User: Which surface of this Helicobacter arsenate reductase family protein does the nanobody cover?

Target: MLLFGIKNCGSVQKARKFMDQRGIVYDFIDLKMNAPAKIDIQKWVELKGIEIVLNSKGATYKNLGLKNMDLDLSDKIDLCHKNPLLLKRPIIDNLKNNQILIGFNEEEYKTYFVRSEN

Starting nanobody: EVQLVESGGGVVQPGGSLRLSCAASGFTFSNYIMYWYRQAAGIERELIASIFPEGLGLYVKSVKGRFTISRDNSENTMYLQMNSLRAEDTGLYYCAKHLEPGLEVWVPKRPAKLYWGQGTLVTVSS

Computed backbone of the complex, before any changes:
């Protein structure tokens, strides 16, 4: 299973702490070093919707001047691929069962991993 | 020294076309997101198009489908092809660059500041 994020993000740190404390095995993918493939972003959008995948409220979105642009879905997917810091973080992709978590929510993580005990 | 020099402005009739150029120097052009802004008299400059280092072009609604932004990284030049021009397209057209490289994404905590040129005048009138 993959965890996508950046090391200095508070939500990513919370997700890693949750998983490490429970012995959950994952590979950390640093978005500053690795852009997710466009096909993976398309999959996440199909499962969760673009409004969840794309962080339109963050500083990166504002600094790129995207608020006033006429963006269709294809543009938004291309933007996330070209600028992975536009992605909402963390992203958990369980490659075995095609299940995705986006953002950190402790109750959602407890439910998803079924083993939320110390 | 960073320089951005716009050219290609002029007087054109409604429905006509113009091609603007922005010659860049003093920085690694191929690493930067580039922008076109325009300013009508008495109005703040407005962003109208942007282009990523690899050539992805984005547009505001008022110009999408009529304007095409492009770049030639080997010539350090950005272009704006303007078709189906209207009277409301009249104004000074500026090219601009972000202070930070586009693909080396450290996002500043504050709004990004832009460098821009002196502008080229486009007049659409009959």
């Amino acid at each position: 299973m993959l965890l996508f994020g950046i090391k200095n993000c508070g939500s990513v740190q919370k997700a890693r702490k949750f998983m490490d404390q429970r012995g959950i095995v994952y590979d950390f993918i640093d978005l500053k070093m690795n852009a997710p493939a466009k096909i993976d972003i398309q999959k996440w959008v199909e499962l969760k919707g673009i409004e969840i995948v794309l962080n339109s409220k963050g500083a990166t979105y504002k600094n790129l001047g995207l608020k006033n642009m006429d963006l269709d879905l294809s543009d938004k997917i291309d933007l996330c691929h070209k600028n992975p810091l536009l992605l909402k973080r963390p992203i958990i992709d369980n490659l075995k069962n095609n299940q995705i978590l986006i953002g950190f929510n402790e109750e959602e993580y407890k439910t998803y991993f079924v083993r939320s005990e110390n | 020294e960073v320089q951005l020099v716009e050219s290609g402005g002029g007087v054109v009739q409604p429905g006509g076309s113009l091609r603007l150029s922005c010659a860049a120097s003093g920085f690694t052009f191929s690493n930067y997101i580039m922008y076109w802004y325009r300013q009508a008299a008495g109005i703040e400059r407005e962003l109208i198009a942007s282009i990523f280092p690899e050539g992805l072009g984005l547009y505001v609604k008022s110009v999408k489908g009529r304007f095409t932004i492009s770049r030639d990284n080997s010539e350090n030049t950005m272009y704006l092809q303007m078709n189906s021009l209207r009277a409301e397209d009249t104004g000074l057209y500026y090219c601009a660059k972000h202070l930070e490289p586009g693909l080396e994404v450290w996002v500043p905590k504050r709004p990004a500041k832009l460098y821009w040129g002196q502008g080229t005048l486009v007049t659409v009138s009959s």

Model: It covers a largely helical patch, where the target's hydrophobic L64, M69, L71 and L79 lie among polar residues such as N63, D70, D75 and K82. Numbering is sequential along each chain, with no antibody scheme. All structures and binding outcomes here are computed predictions, not measurements.

User: Call the best design so far the parent. Is the P108S variant predicted to bind worse than the starting parent?

Model: No, it is predicted to bind better, and the edit is kept. In CDR3, proline and serine alike only graze target A59 and N63, but binder W106 now rests against target L64. Removing proline's constraint may let the loop settle differently.

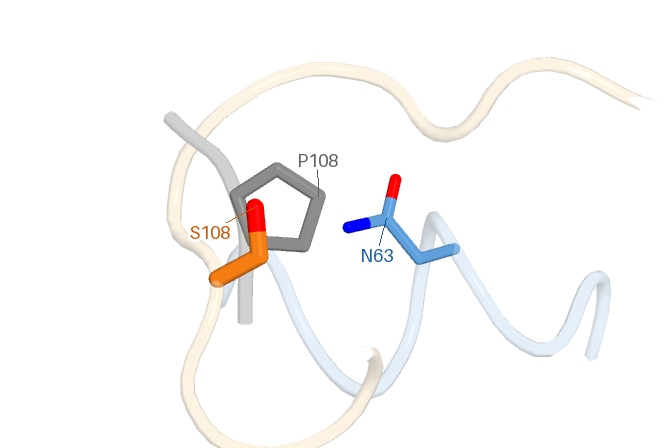
P108S near target N63, with the old side chain gray, the new one orange and target residues blue. The close-ups each come from a single predicted structure, whose polar contacts are dashed; the text counts only contacts that most of the models share.

User: Does predicted binding rise after I33M?

Model: No, it falls, so the parent stays. This CDR1 isoleucine only brushes target L64, whereas methionine packs against it, and binder K64 gains a salt bridge to target D72. The added contacts don't explain the decline.

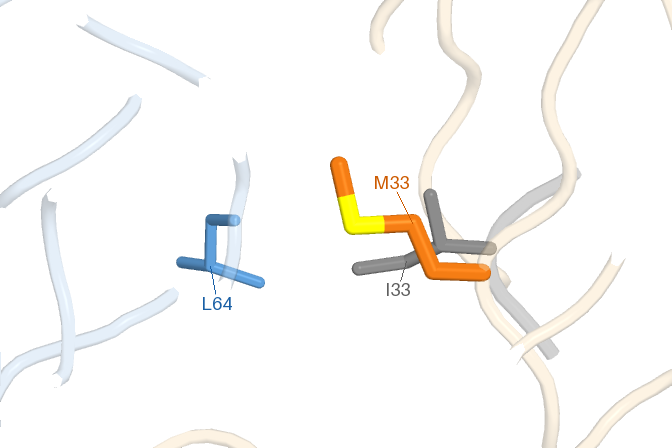
I33M beside target L64.

User: Is modelled binding worse or better with R110K?

Model: Neither; it is about the same, and arginine stays. This CDR3 position hydrogen-bonds to target N63 through its backbone, which lysine preserves along with the positive charge.

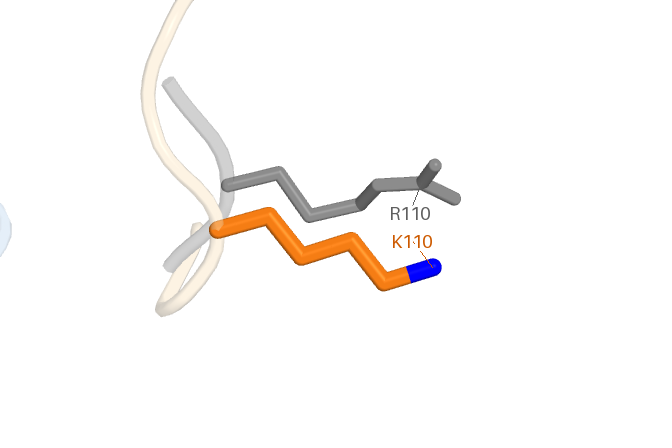
R110K, with no target residue near enough to draw.

User: Is E54Y expected to bind worse than the parent?

Model: Yes, it is predicted to be worse and is dropped. The CDR2 glutamate skims target K82, while tyrosine lies against it and hydrogen-bonds to target N83. Losing a negative charge near that lysine may outweigh the new contacts.

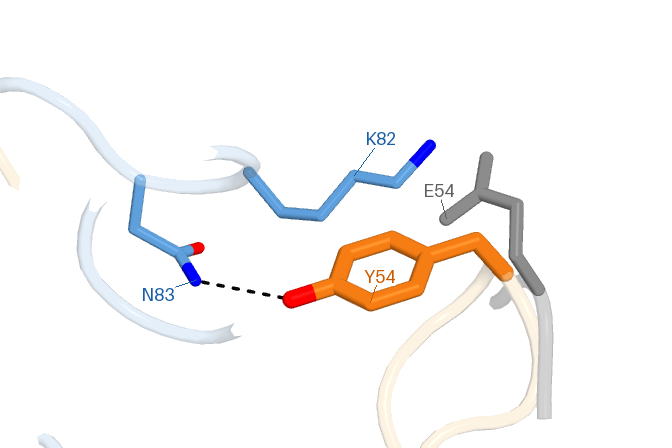
E54Y with target K82 and N83.

User: Does computed binding rise when a trial combines Y59L and V107Y?

Model: No, it falls, and neither is kept. Position 59 in CDR2 retains its backbone hydrogen bond to target D70, and position 107 in CDR3 still meets target K32 and L85. These unchanged contacts don't reveal which edit costs, or why.

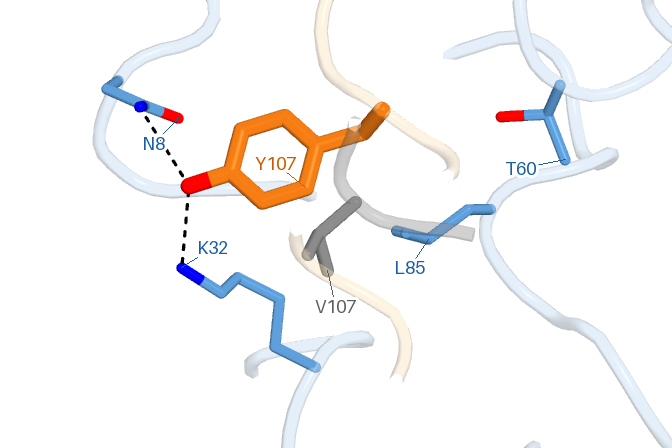
V107Y among target N8, K32, T60 and L85.

User: Is predicted binding worse or better with S50D?

Model: Far worse, so serine stays. This small CDR2 residue lightly touches target M69; with aspartate, no reliable bound arrangement emerges. A plausible cause is the cost of burying a charge beside hydrophobic side chains.

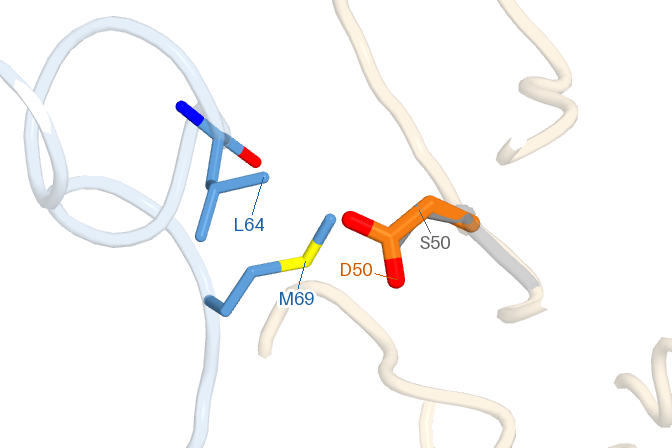
S50D near target L64 and M69.

User: Is Y59H a worse predicted binder than the parent?

Model: Yes, it is worse, and tyrosine remains. The backbone bond to target D70 survives, and binder F52 gains contact with target N83, so contacts leave the loss unexplained. Both variants lacking this tyrosine fare worse, suggesting it may support CDR2's shape.

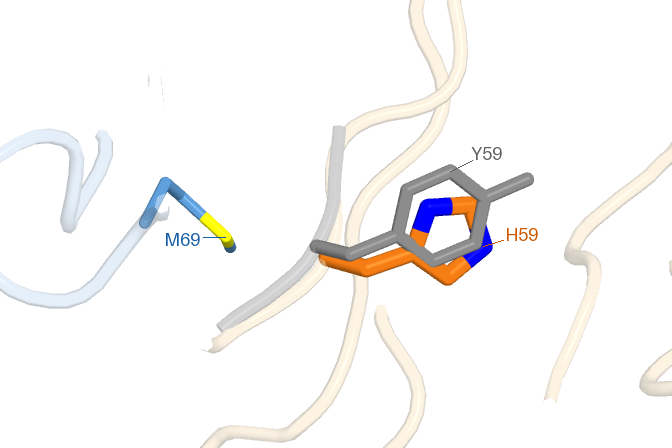
Y59H beside target M69.

User: Does modelled binding rise after L56M with W106L?

Model: Yes, it rises, and both join the parent. In CDR2, leucine meets target L79, while the longer, flexible methionine also reaches D75 and D78, though binder L58 loses touch with D75. In CDR3, leucine keeps tryptophan's backbone bond to target T60 and its packing with L64 and N83, but gives up L85. Neither edit can be credited alone.

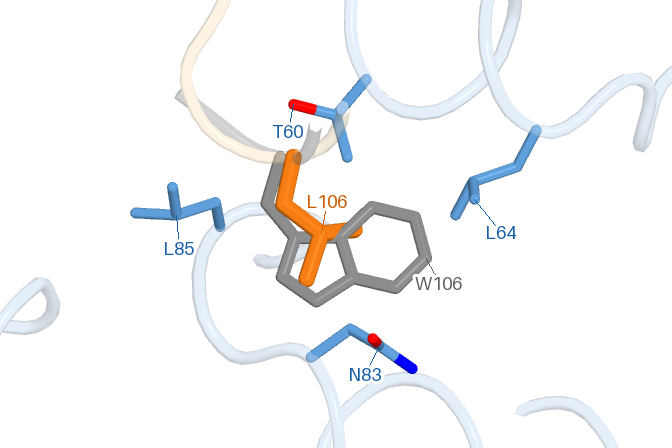
W106L among target T60, L64, N83 and L85.

User: Is expected binding worse or better with L58D and P111Q?

Model: Far worse, and both are discarded. The parent's L58, in CDR2, nestles among target M69, L71 and L79, while P111 in CDR3 only skirts target N63. The variant cannot be placed with confidence. Putting a charge into that hydrophobic cluster is the likelier cause, although this trial doesn't separate the edits.

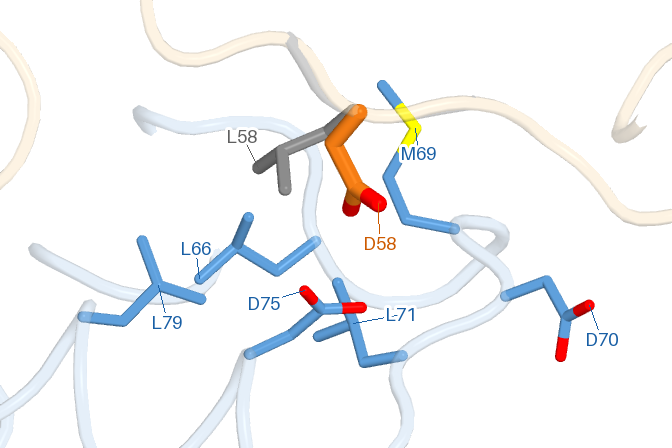
L58D, overlaid on the earlier design's pose, with target L66, M69, D70, L71, D75 and L79.

User: Is G102L predicted to bind worse than the parent?

Model: No, the prediction is better, and it carries forward. The CDR3 glycine has no consistent target contact, while leucine lightly touches target L64 and N83. Binder I33 now packs against L64 too, although binder L106 and V107 lose target N83 and L85, respectively. Fuller enclosure of the hydrophobic L64 may account for the gain.

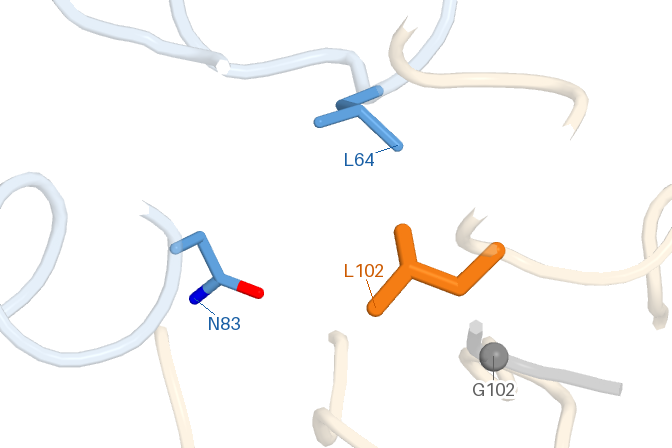
G102L near target L64 and N83.

User: Does computed binding rise after E54D with H98N?

Model: No, it stays roughly flat, and the parent stands. At position 54, packing against target K82 becomes a salt bridge. In CDR3, histidine's hydrogen bond to the target N63 backbone gives way to a glancing contact, while binder L102 closes on target L64. Gains and losses may cancel.

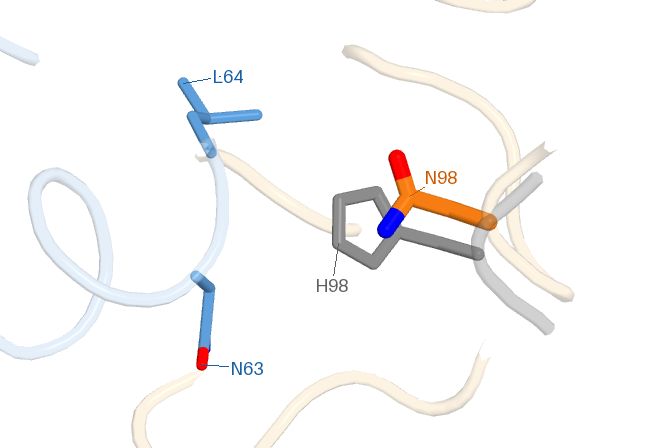
H98N beside target N63 and L64.

User: Is predicted binding worse or better with F52R?

Model: Worse, so phenylalanine stays. Its ring, in CDR2, lies against target L64, L79 and N83. Arginine hydrogen-bonds to N83 and the target K82 backbone but leaves both leucines. Polar bonds apparently don't repay that lost hydrophobic packing.

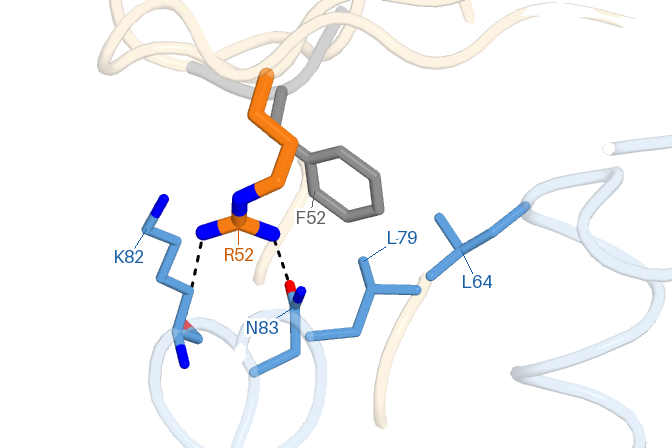
F52R with target L64, L79, K82 and N83.

User: Is Y35R expected to bind worse than the parent?

Model: Yes, it is predicted to be worse and is set aside. The CDR1 tyrosine grazes target N63 and L64; arginine hydrogen-bonds to both backbones and presses on L64, while binder V60 loses target N68. Partly burying a charge may cost more than those bonds return.

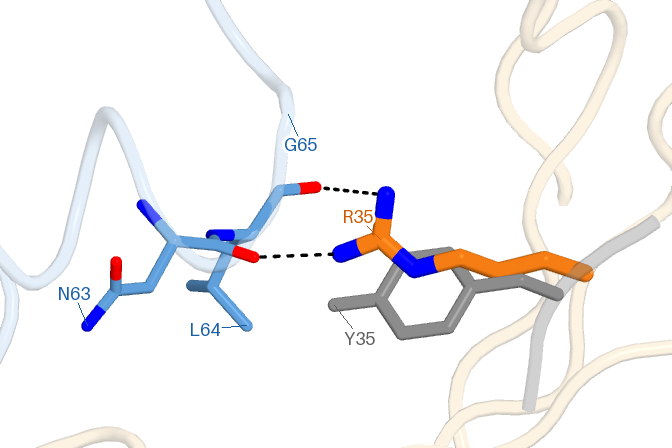
Y35R alongside target N63, L64 and G65.

User: Does modelled binding rise after L106I?

Model: Yes, it rises, and the edit is kept. Both isomers make the backbone bond to target T60 and pack against T60, L85 and L86. Elsewhere, binder F52 gains target L66 and L86, and binder Y35 bonds to the target L64 backbone, while binder M56 loses target D75 and H98 its bond to target N63. Branching nearer the backbone may subtly reseat the interface.

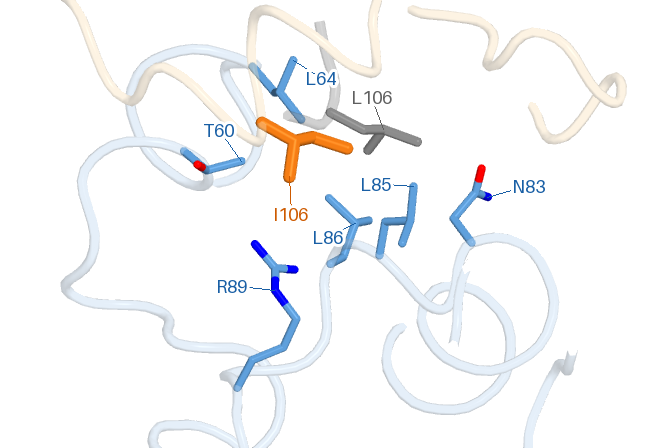
L106I among target T60, L64, N83, L85, L86 and R89.

User: Is computed binding worse or better with R110N?

Model: Worse, so arginine remains. The backbone bond to target N63 persists, but the surrounding contact changes that accompany L106I are reversed. Since lysine is tolerated in an earlier parent, a long, positive side chain may help position this loop.

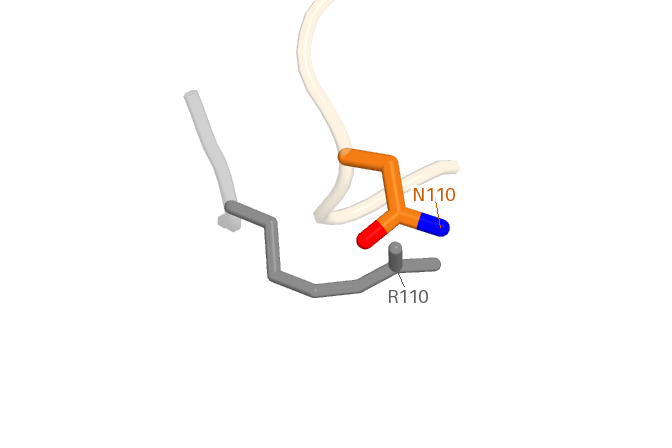
R110N, with no target residue within drawing range.

User: Is S50W a worse predicted binder than the parent?

Model: Yes, far worse, and it is dropped. Where serine brushes target M69, tryptophan contacts L66, M69 and L79. However, binder I33 and Y35 lose their packing against target L64, and binder L47 loses target N68. The bulky ring probably props the surfaces apart.

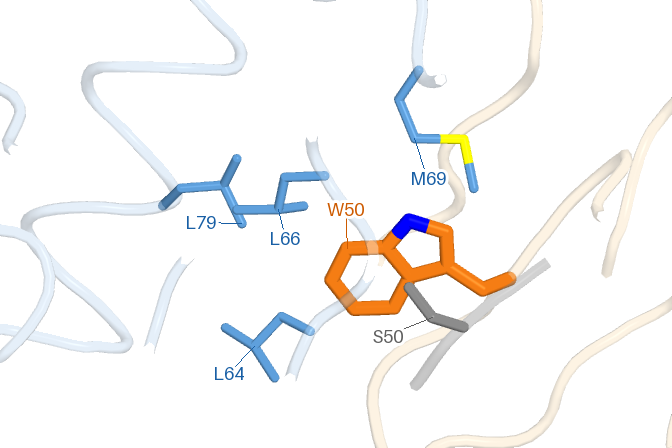
S50W among target L64, L66, M69 and L79.

User: Which design ranks best overall?

Model: The one carrying L56M, G102L, W106I and P108S. It is predicted to bind far better than the start, with a confidently modelled interface.

Its sequence: EVQLVESGGGVVQPGGSLRLSCAASGFTFSNYIMYWYRQAAGIERELIASIFPEGMGLYVKSVKGRFTISRDNSENTMYLQMNSLRAEDTGLYYCAKHLEPLLEVIVSKRPAKLYWGQGTLVTVSS

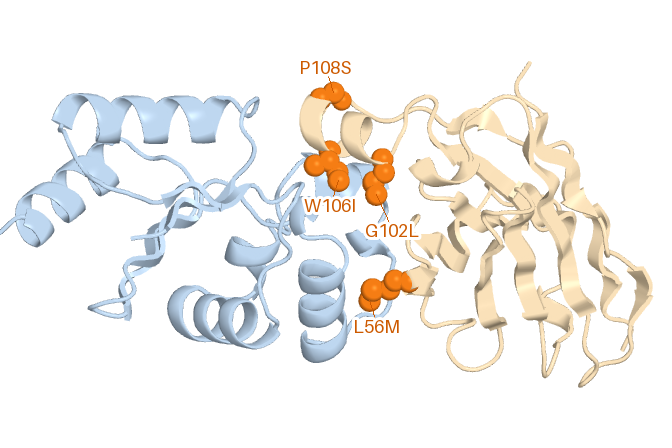
The final complex, with the target pale blue, the binder pale orange and side chains that differ from the start as orange spheres.

User: What does this target want from a binder?

Model: The predictions favor hydrophobic cover around target L64, supplied by binder I33, Y35, F52, L102 and V105. In CDR2, they favor an aromatic ring at 52, leucine at 58 against target M69 and L71, a small neutral residue at 50, and probably an acid at 54 near target K82. Methionine fits at 56, though it is never tested alone. In CDR3, they prefer isoleucine at 106, serine over proline at 108, and a long, positive side chain at 110.

Backbone hydrogen bonds from binder Y59, I106 and R110 hold target D70, T60 and N63, respectively, while the binder's framework K64 forms salt bridges with target D70 and D75.

The predictions disfavor charge at binder positions 35, 50, 52 and probably 58, bulk at 50, methionine at 33, and replacing Y59. Extra contacts alone are a poor guide, since several variants gain them and still rank lower.